# Residue replacements in a minibinder against a GYD domain

The target was the GYD domain from Halobacteria.

Target sequence: MPTYITHVDVDGDEYQNPQELASIWGSIREDVRQLGGEILDTHVVLGPYDFDVRFEVSDDWEAFQVTQVIERHGLDTETMQALPIERLGEVVEDV

Starting binder: SALRRLKAELLIRQYNGAQGYYAKVREQGYEITLSDEEQEKYDKMVSLTEQAIAKFEAGNVTDEDVELLYEAERLGNEVRRVVSKQVIAQQ

In silico complex, binder last:
């Protein structure tokens, strides 16, 4: 199952307090499950983004349905596919 | 770099995923309208990525190709946000 990491920013003044912001993640998790995906981890982060979300889907195109679900809650996303660290042992040099 | 080929692989897979998402959006009957500027970004994203795919399959991808793939990804994400917002507005 493909795994993704998405960096999430709160869009403008969508949320007034941290409790309101925290409450949306339960809804997002359920929406992702209804799409057939799974949120594996969600963290509030210090840096140029507000949240870091790790999730998995059945097919790569479904990752963008997940980002759409997140964005529906007034959030912006920047999403990247992630591989297990073990893939580094399988890297083949170009010829 | 040591990650050159892996980065190219992941960026190409993300491109293919985005293309699949757009196909699904159209199949579901959503109306998507891109401005000339947005269409130009989409076209450049496709051009840069398809050139890199050919080199990746030939085993010839370079660090410069990976940088072009990152540029394509940035352009692609801008267009994806536009599509996402239009789909949301029609729901």
């Amino acid at each position: 199952m493909p795994t993704y990491i998405t960096h999430v920013d709160v869009d403008g003044d969508e949320y007034q307090n941290p409790q309101e912001l925290a409450s949306i993640w339960g809804s997002i998790r359920e929406d992702v499950r209804q799409l057939g995906g799974e949120i594996l981890d969600t963290h509030v982060v210090l840096g140029p983004y507000d949240f870091d979300v790790r999730f998995e889907v059945s097919d790569d195109w479904e990752a963008f349905q997940v980002t759409q679900v997140i964005e529906r809650h007034g959030l912006d996303t920047e999403t990247m596919q992630a591989l297990p660290i073990e893939r580094l042992g399988e890297v083949v040099e170009d010829v | 770099s040591a990650l050159r080929r892996l980065k190219a692989e992941l960026l190409i897979r993300q491109y293919n995923g985005a293309q699949g998402y757009y196909a699904k959006v159209r199949e579901q009957g959503y109306e998507i309208t891109l401005s000339d500027e947005e269409q130009e970004k989409y076209d450049k994203m496709v051009s840069l990525t398809e050139q890199a795919i050919a080199k990746f399959e030939a085993g010839n991808v370079t660090d410069e190709d990976v940088e072009l793939l990152y540029e394509a990804e940035r352009l692609g994400n801008e267009v994806r946000r536009v599509v996402s917002k239009q789909v949301i507005a029609q729901q």

All structures and outcomes here were computed, and none was checked by experiment.

## Round 1: arginine 13 to asparagine, glutamine 14 to threonine

On the binder's first helix, Arg13 formed a salt bridge with target Asp60 and lay against Gln81. Binder Gln14 touched target Phe64 and hydrogen-bonded to the backbone of Thr79 and Gln81. Both were replaced, and what followed was enhanced predicted binding, making this the working design.

Binder Asn13 hydrogen-bonded to target Gln81, while Thr14 made only light contact. Binder Leu6 gained contacts with target Arg87, Leu88 and Val91. The shorter side chains may have let the helix settle, though neither could be credited alone.

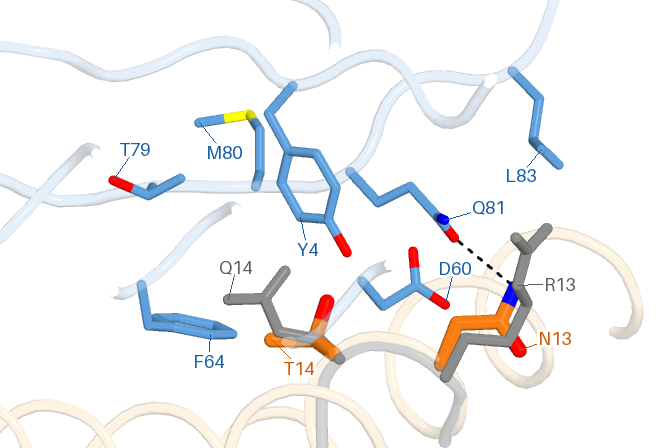
Arginine 13 to asparagine and glutamine 14 to threonine, with old side chains gray, new ones orange, and target residues including Asp60, Phe64 and Gln81 blue. Dashes in these pictures mark polar contacts in a single prediction; the text counts only contacts that most of the models share.

## Round 2: glycine 17 to phenylalanine

Binder Gly17, in the first helix, grazed target Asp60, Trp61 and Phe64. Phenylalanine, placed in the working design, shifted predicted binding very unfavorably and was dropped.

The ring rested on target Asp60 and Phe64, but binder Ala18 lost target Phe64, and binder Tyr21 lost its hydrogen bond to target Gln68. The bulk probably disturbed a close fit between helices.

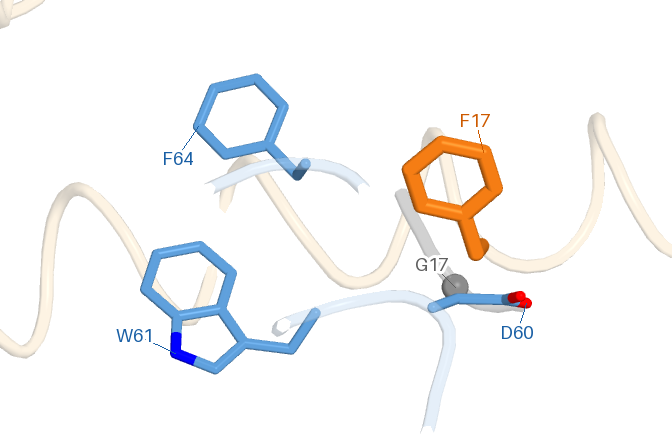
Glycine 17 to phenylalanine beside target Asp60, Trp61 and Phe64.

## Round 3: threonine 14 to asparagine, serine 84 to lysine

Binder Thr14 brushed target Phe64 and Gln81, and Ser84, on the binder's third helix, hydrogen-bonded to target Glu71. The double replacement badly hurt predicted binding.

Asn14 made little contact. Lys84 formed a salt bridge with target Glu71 and a hydrogen bond with Thr77, while binder Arg80 lost those same interactions. Lysine may have competed for the arginine's partners.

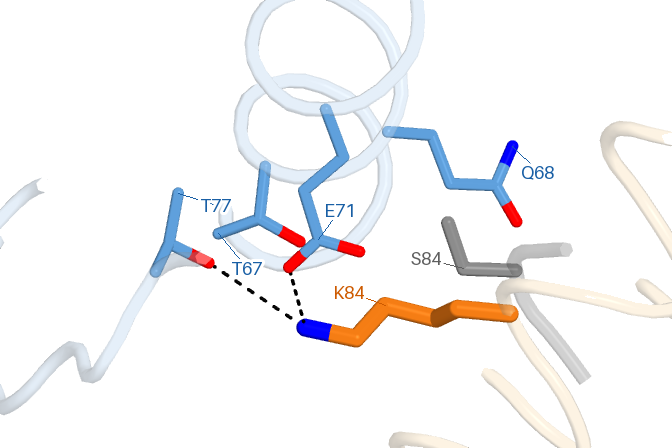
Serine 84 to lysine with target Thr67, Gln68, Glu71 and Thr77.

## Round 4: asparagine 13 to glycine, arginine 80 to glutamine

Binder Asn13 hydrogen-bonded to target Gln81. On the binder's third helix, Arg80 lay against target Phe64, hydrogen-bonded to Thr67 and Thr77, and paired with Glu71. The bottom line on these replacements was much poorer predicted binding.

Gly13 lost the hydrogen bond, and Gln80 kept only target Phe64. Glutamine, shorter and uncharged, probably could not sustain arginine's polar network, though glycine may also have loosened the first helix.

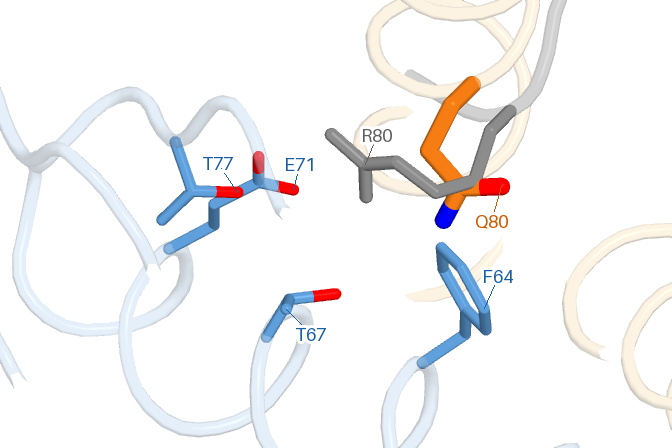
Arginine 80 to glutamine with target Phe64, Thr67, Glu71 and Thr77.

## Round 5: asparagine 13 to glutamine, asparagine 77 to histidine

Binder Asn13 engaged target Gln81, while Asn77, on the binder's third helix, skimmed target Thr77 and Glu78. Once both replacements were introduced, the design was predicted to bind far more weakly.

The binder could not be placed reliably on the target, so no contacts were available to explain the loss.

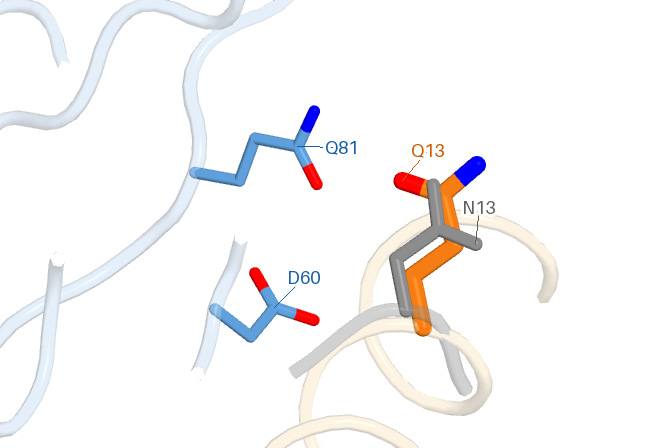
Asparagine 13 to glutamine near target Asp60 and Gln81.

## Round 6: lysine 55 to serine, arginine 80 to glutamate

Lys55, on the binder's second helix, had no consistent target contact, whereas binder Arg80 linked target Phe64, Thr67, Glu71 and Thr77. Both were changed, and severe impairment of predicted binding followed.

The modelled arrangement was uncertain. Putting a negative charge beside target Glu71 was a plausible cause, and fitted the earlier loss when this arginine was removed.

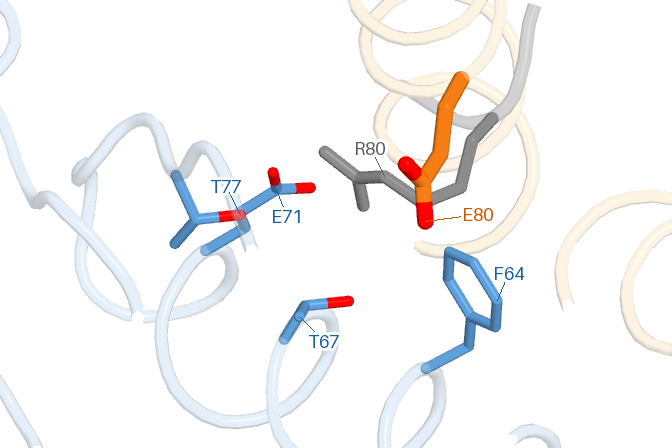
Arginine 80 to glutamate with target Phe64, Thr67, Glu71 and Thr77.

## Round 7: tyrosine 21 to isoleucine, arginine 81 to asparagine

In the binder's first helix, Tyr21 touched target Phe64 and hydrogen-bonded to Gln68. In its third, Arg81 formed a salt bridge with target Asp76. These replacements shifted the working design's predicted binding unfavorably.

The binder moved, with Ile21 meeting target Asp60, Trp61 and Phe64, and Asn81 making scant contact. The new packing apparently did not repay the lost hydrogen bond and salt bridge.

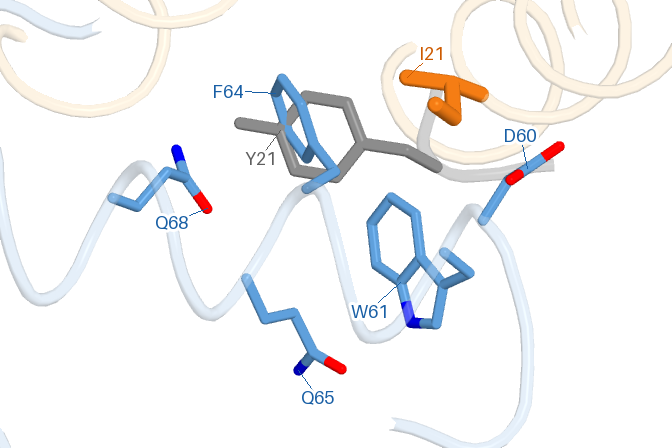
Tyrosine 21 to isoleucine among target Asp60, Trp61, Phe64 and Gln68.

## Round 8: glutamate 73 to glutamine, valine 82 to alanine

On the binder's third helix, Glu73 just reached target Thr79, and Val82 had no lasting target contact. The change helped predicted binding, and both replacements joined the working design.

Gln73 only brushed target Thr79 and Met80, and Ala82 stayed off the interface. However, binder Leu6 gained target Leu83, and binder Thr14 settled against target Phe64. Binder Glu73 had been near target Glu78 in the starting design, so reduced repulsion was one possible explanation, though neither replacement was tested alone.

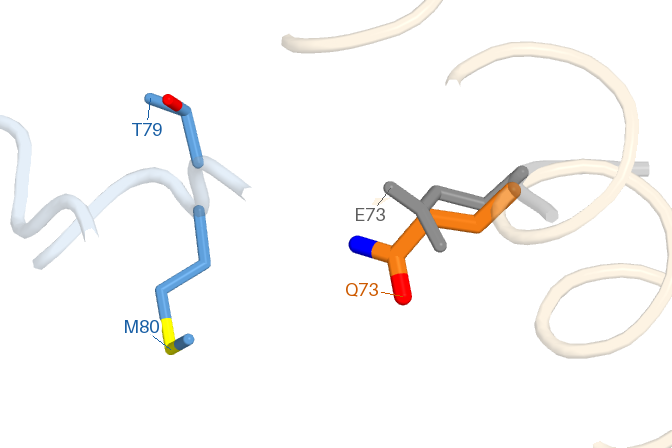
Glutamate 73 to glutamine beside target Thr79 and Met80.

## Round 9: leucine 10 to valine, glycine 20 to tyrosine

In the first helix, binder Leu10 rested on target Gln81 and Leu83, and binder Gly20 grazed target Trp61. The net result of replacing them was far poorer predicted binding.

Val10 kept only target Leu83, and Tyr20 met target Trp61. Binder Asn13 lost its hold on target Gln81. As at position 17, a ring replacing glycine may have displaced the helix, although valine could have contributed.

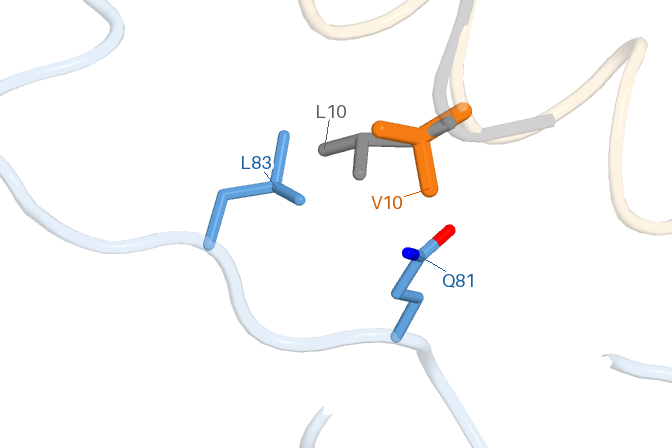
Leucine 10 to valine with target Gln81 and Leu83.

## Round 10: leucine 6 to tyrosine, leucine 10 to phenylalanine

Early in the first helix, binder Leu6 touched target Leu83 and Val91, and binder Leu10 touched target Gln81 and Leu83. With both aromatics introduced, the design became a much weaker binder in the prediction.

No dependable complex emerged. The rings may have been too bulky for this surface.

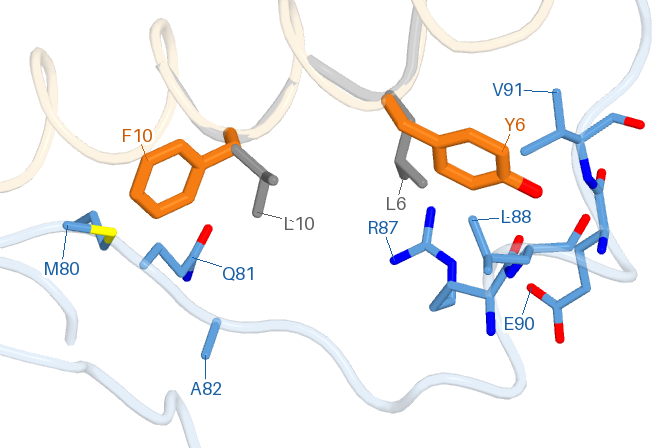
Leucine 6 to tyrosine and leucine 10 to phenylalanine, laid onto the earlier design's pose, near target Gln81, Arg87, Leu88 and Val91.

## Round 11: leucine 10 to alanine

Binder Leu10, still against target Gln81 and Leu83, was changed alone. What followed was enhanced predicted binding, and alanine entered the working design.

Ala10 kept target Leu83. Binder Ala2 and Arg5 gained target Val91, and binder Leu6 regained target Leu88. A small, helix-favoring residue probably let the start of the helix lie closer to the target.

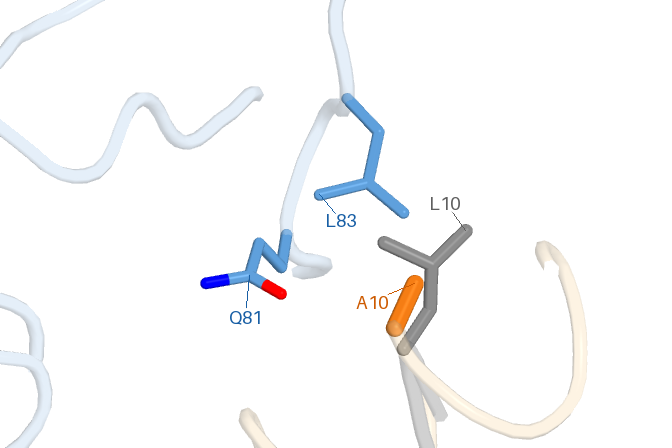
Leucine 10 to alanine with target Gln81 and Leu83.

## Round 12: glutamate 9 to methionine, alanine 10 to valine

Both first-helix binder residues touched target Leu83, and binder Glu9 also formed a salt bridge with target Arg87. Placed in the working design, the replacements shifted predicted binding sharply for the worse.

Met9 made only faint contacts, while Val10 reached target Gln81 and Leu83. Losing the charge pair and restoring bulk at position 10 could each have mattered.

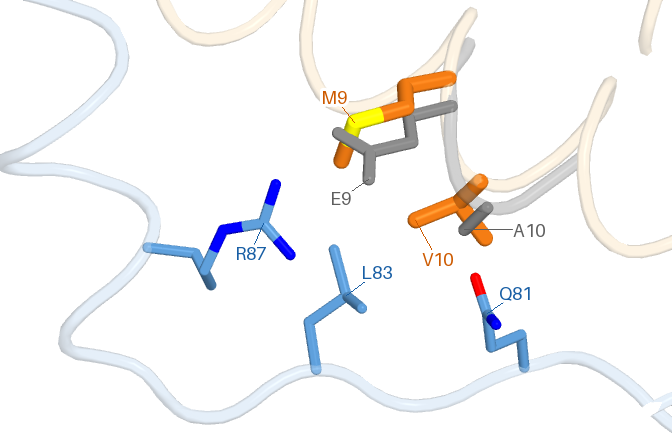
Glutamate 9 to methionine and alanine 10 to valine with target Gln81, Leu83 and Arg87.

## Round 13: leucine 3 to tyrosine, serine 84 to histidine

Binder Leu3, in the first helix, skimmed target Leu88, and binder Ser84 hydrogen-bonded to target Glu71. The change was roughly neutral for predicted binding and was not kept.

Tyr3 leaned on target Leu88. His84 retained the bond to target Glu71 and added contacts with Thr67, Gln68 and the Phe64 backbone. Losses along the binder's first helix may have offset these gains.

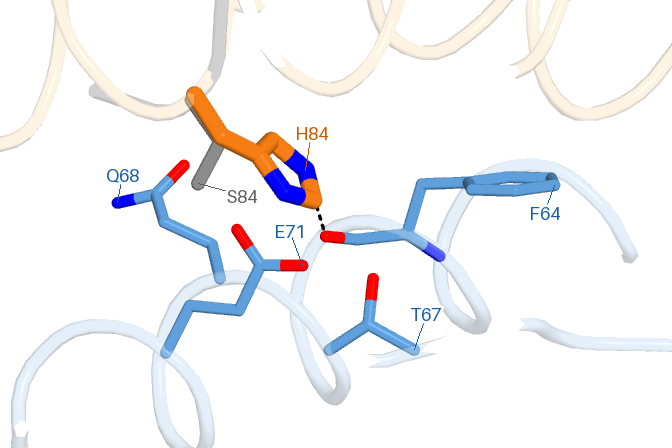
Serine 84 to histidine among target Phe64, Thr67, Gln68 and Glu71.

## Round 14: asparagine 77 to leucine, valine 87 to alanine

On the third helix, binder Asn77 now hydrogen-bonded to the target's Thr77 backbone and touched Glu78, while binder Val87 touched target Gln68. The bottom line was essentially unaffected predicted binding, so the working design stood.

Leu77 kept only the packing, and Ala87 scarcely reached the target. Binder Arg81 picked up a bond to the target's Thr77 backbone, perhaps compensating.

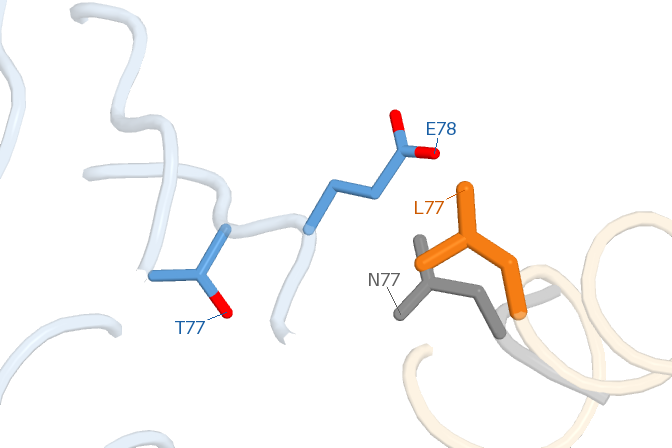
Asparagine 77 to leucine beside target Thr77 and Glu78.

## Round 15: threonine 14 to asparagine, asparagine 77 to tyrosine

By now binder Thr14 sat against target Tyr4 and Phe64 and hydrogen-bonded to the Gln81 backbone. Binder Asn77 contacted target Thr77 and Glu78. Once both were replaced, the binder was expected to be far weaker.

Its placement was too uncertain to read contacts. Asparagine at 14 had also featured in round 3, hinting that threonine's methyl and hydroxyl suited the site, but a ring at 77 was equally suspect after round 5.

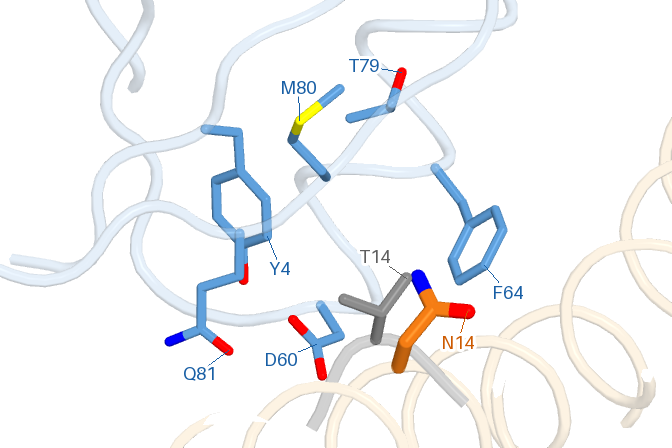
Threonine 14 to asparagine near target Tyr4, Phe64, Thr79 and Gln81.

## Round 16: alanine 18 to isoleucine

Binder Ala18, in the first helix, touched target Phe64. It was changed to isoleucine, with no appreciable net effect on predicted binding, and alanine stayed.

Ile18 touched the same ring, while binder Thr14 lost target Tyr4 and its Gln81 backbone bond. The larger side chain seemed tolerable but offered no evident advantage.

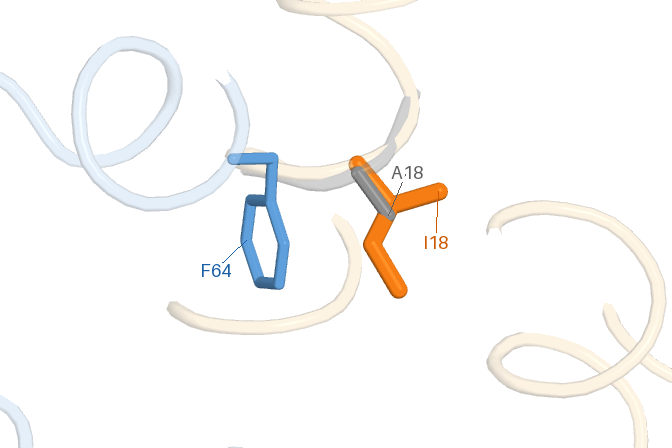
Alanine 18 to isoleucine against target Phe64.

## Round 17: glutamate 9 to tyrosine, glutamine 73 to serine

Binder Glu9 touched target Leu83 and paired with Arg87, and binder Gln73 now hydrogen-bonded to the target's Thr79 backbone. In the working design, these replacements shifted predicted binding very unfavorably.

Tyr9 kept target Leu83 without the salt bridge, and Ser73 had no regular partner. Either lost polar link could have been responsible, and round 12 also pointed toward the salt bridge.

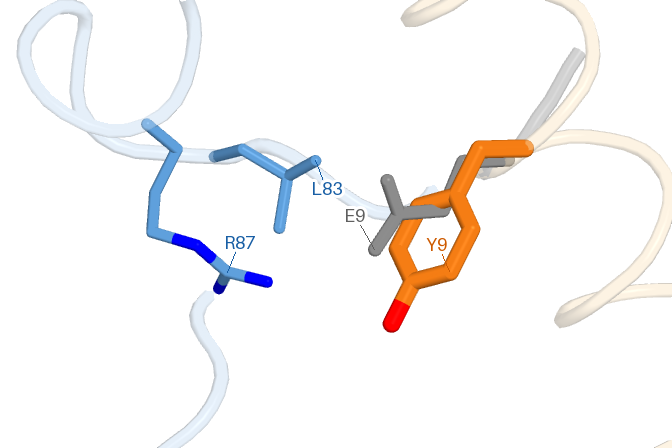
Glutamate 9 to tyrosine with target Leu83 and Arg87.

## Round 18: alanine 2 to leucine, serine 84 to arginine

Binder Ala2, at the start of the first helix, touched target Val91, and binder Ser84 hydrogen-bonded to target Glu71. The change hurt predicted binding greatly.

Leu2 only grazed target Val91 and Glu93. Arg84 formed a salt bridge with target Glu71, but binder Arg5, Glu9 and Gln73 each lost contacts. As with lysine, a long cation here may have cost interactions elsewhere, though neither was tested alone.

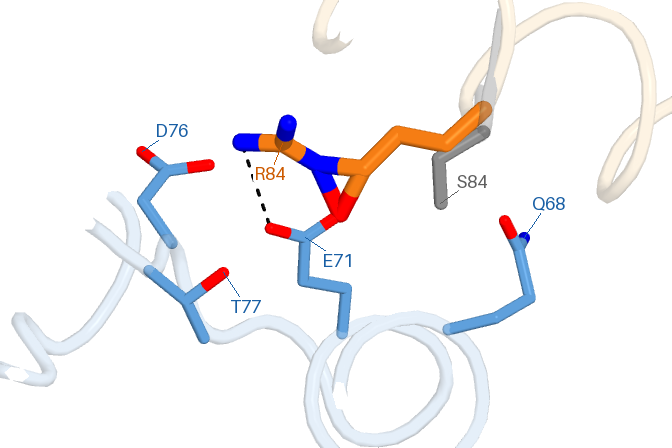
Serine 84 to arginine with target Gln68, Glu71, Asp76 and Thr77.

## Round 19: asparagine 77 to glutamate, valine 87 to isoleucine

Binder Asn77 contacted the target's Thr77 backbone and Glu78, and binder Val87 rested on target Gln68. On balance, the replacements left predicted binding about the same and were not kept.

Glu77 still touched target Glu78 and bonded to the Thr79 backbone instead, while Ile87 kept target Gln68. Similar contacts apparently stood in for the old ones.

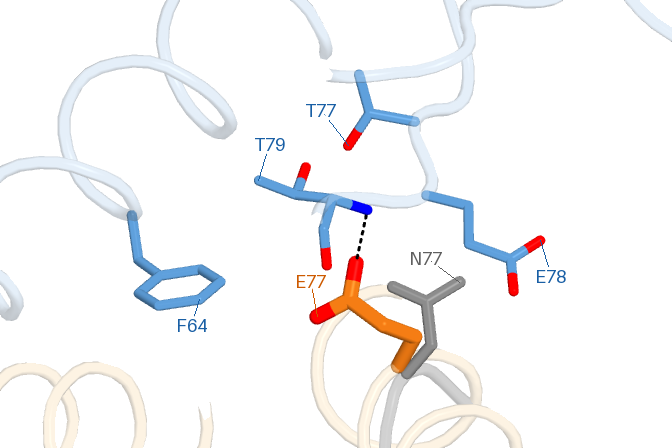
Asparagine 77 to glutamate near target Thr77, Glu78 and Thr79.

## The final design and what the target wants

The best design came from round 11 and was predicted to bind far better than the start. It carried leucine 10 to alanine, arginine 13 to asparagine, glutamine 14 to threonine, glutamate 73 to glutamine and valine 82 to alanine.

Final binder: SALRRLKAEALINTYNGAQGYYAKVREQGYEITLSDEEQEKYDKMVSLTEQAIAKFEAGNVTDEDVELLYEAQRLGNEVRRAVSKQVIAQQ

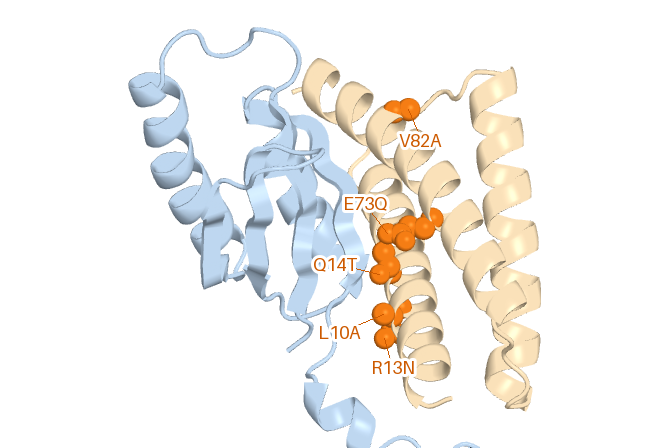
The whole final complex, with the target pale blue, the binder pale orange and side chains that differ from the start as orange spheres.

On the binder's first helix, the predictions favored a close, compact face. That meant aliphatic Leu6 against target Leu83, Leu88 and Val91, acidic Glu9 opposite target Arg87, and little bulk at positions 10, 17 and probably 20. Short, polar binder Asn13 and Thr14 hydrogen-bonded to target Gln81, while binder Thr14, Ala18 and Tyr21 gathered around target Phe64, with the tyrosine also bonding to target Gln68.

On the binder's third helix, they favored Arg80 linking target Thr67, Glu71 and Thr77, Arg81 facing target Asp11, Glu71 and Asp76, and neutral Gln73 beside the target's strand. Binder position 84 accepted serine or histidine, and positions 18, 77 and 87 allowed some variety.

The predictions disfavored a ring at binder position 17. With less certainty, because the replacements came in pairs, they also disfavored rings at 6, 10, 20 and 77, asparagine at 14, long cations at 84, and removal of binder Glu9, Asn13 or Arg80.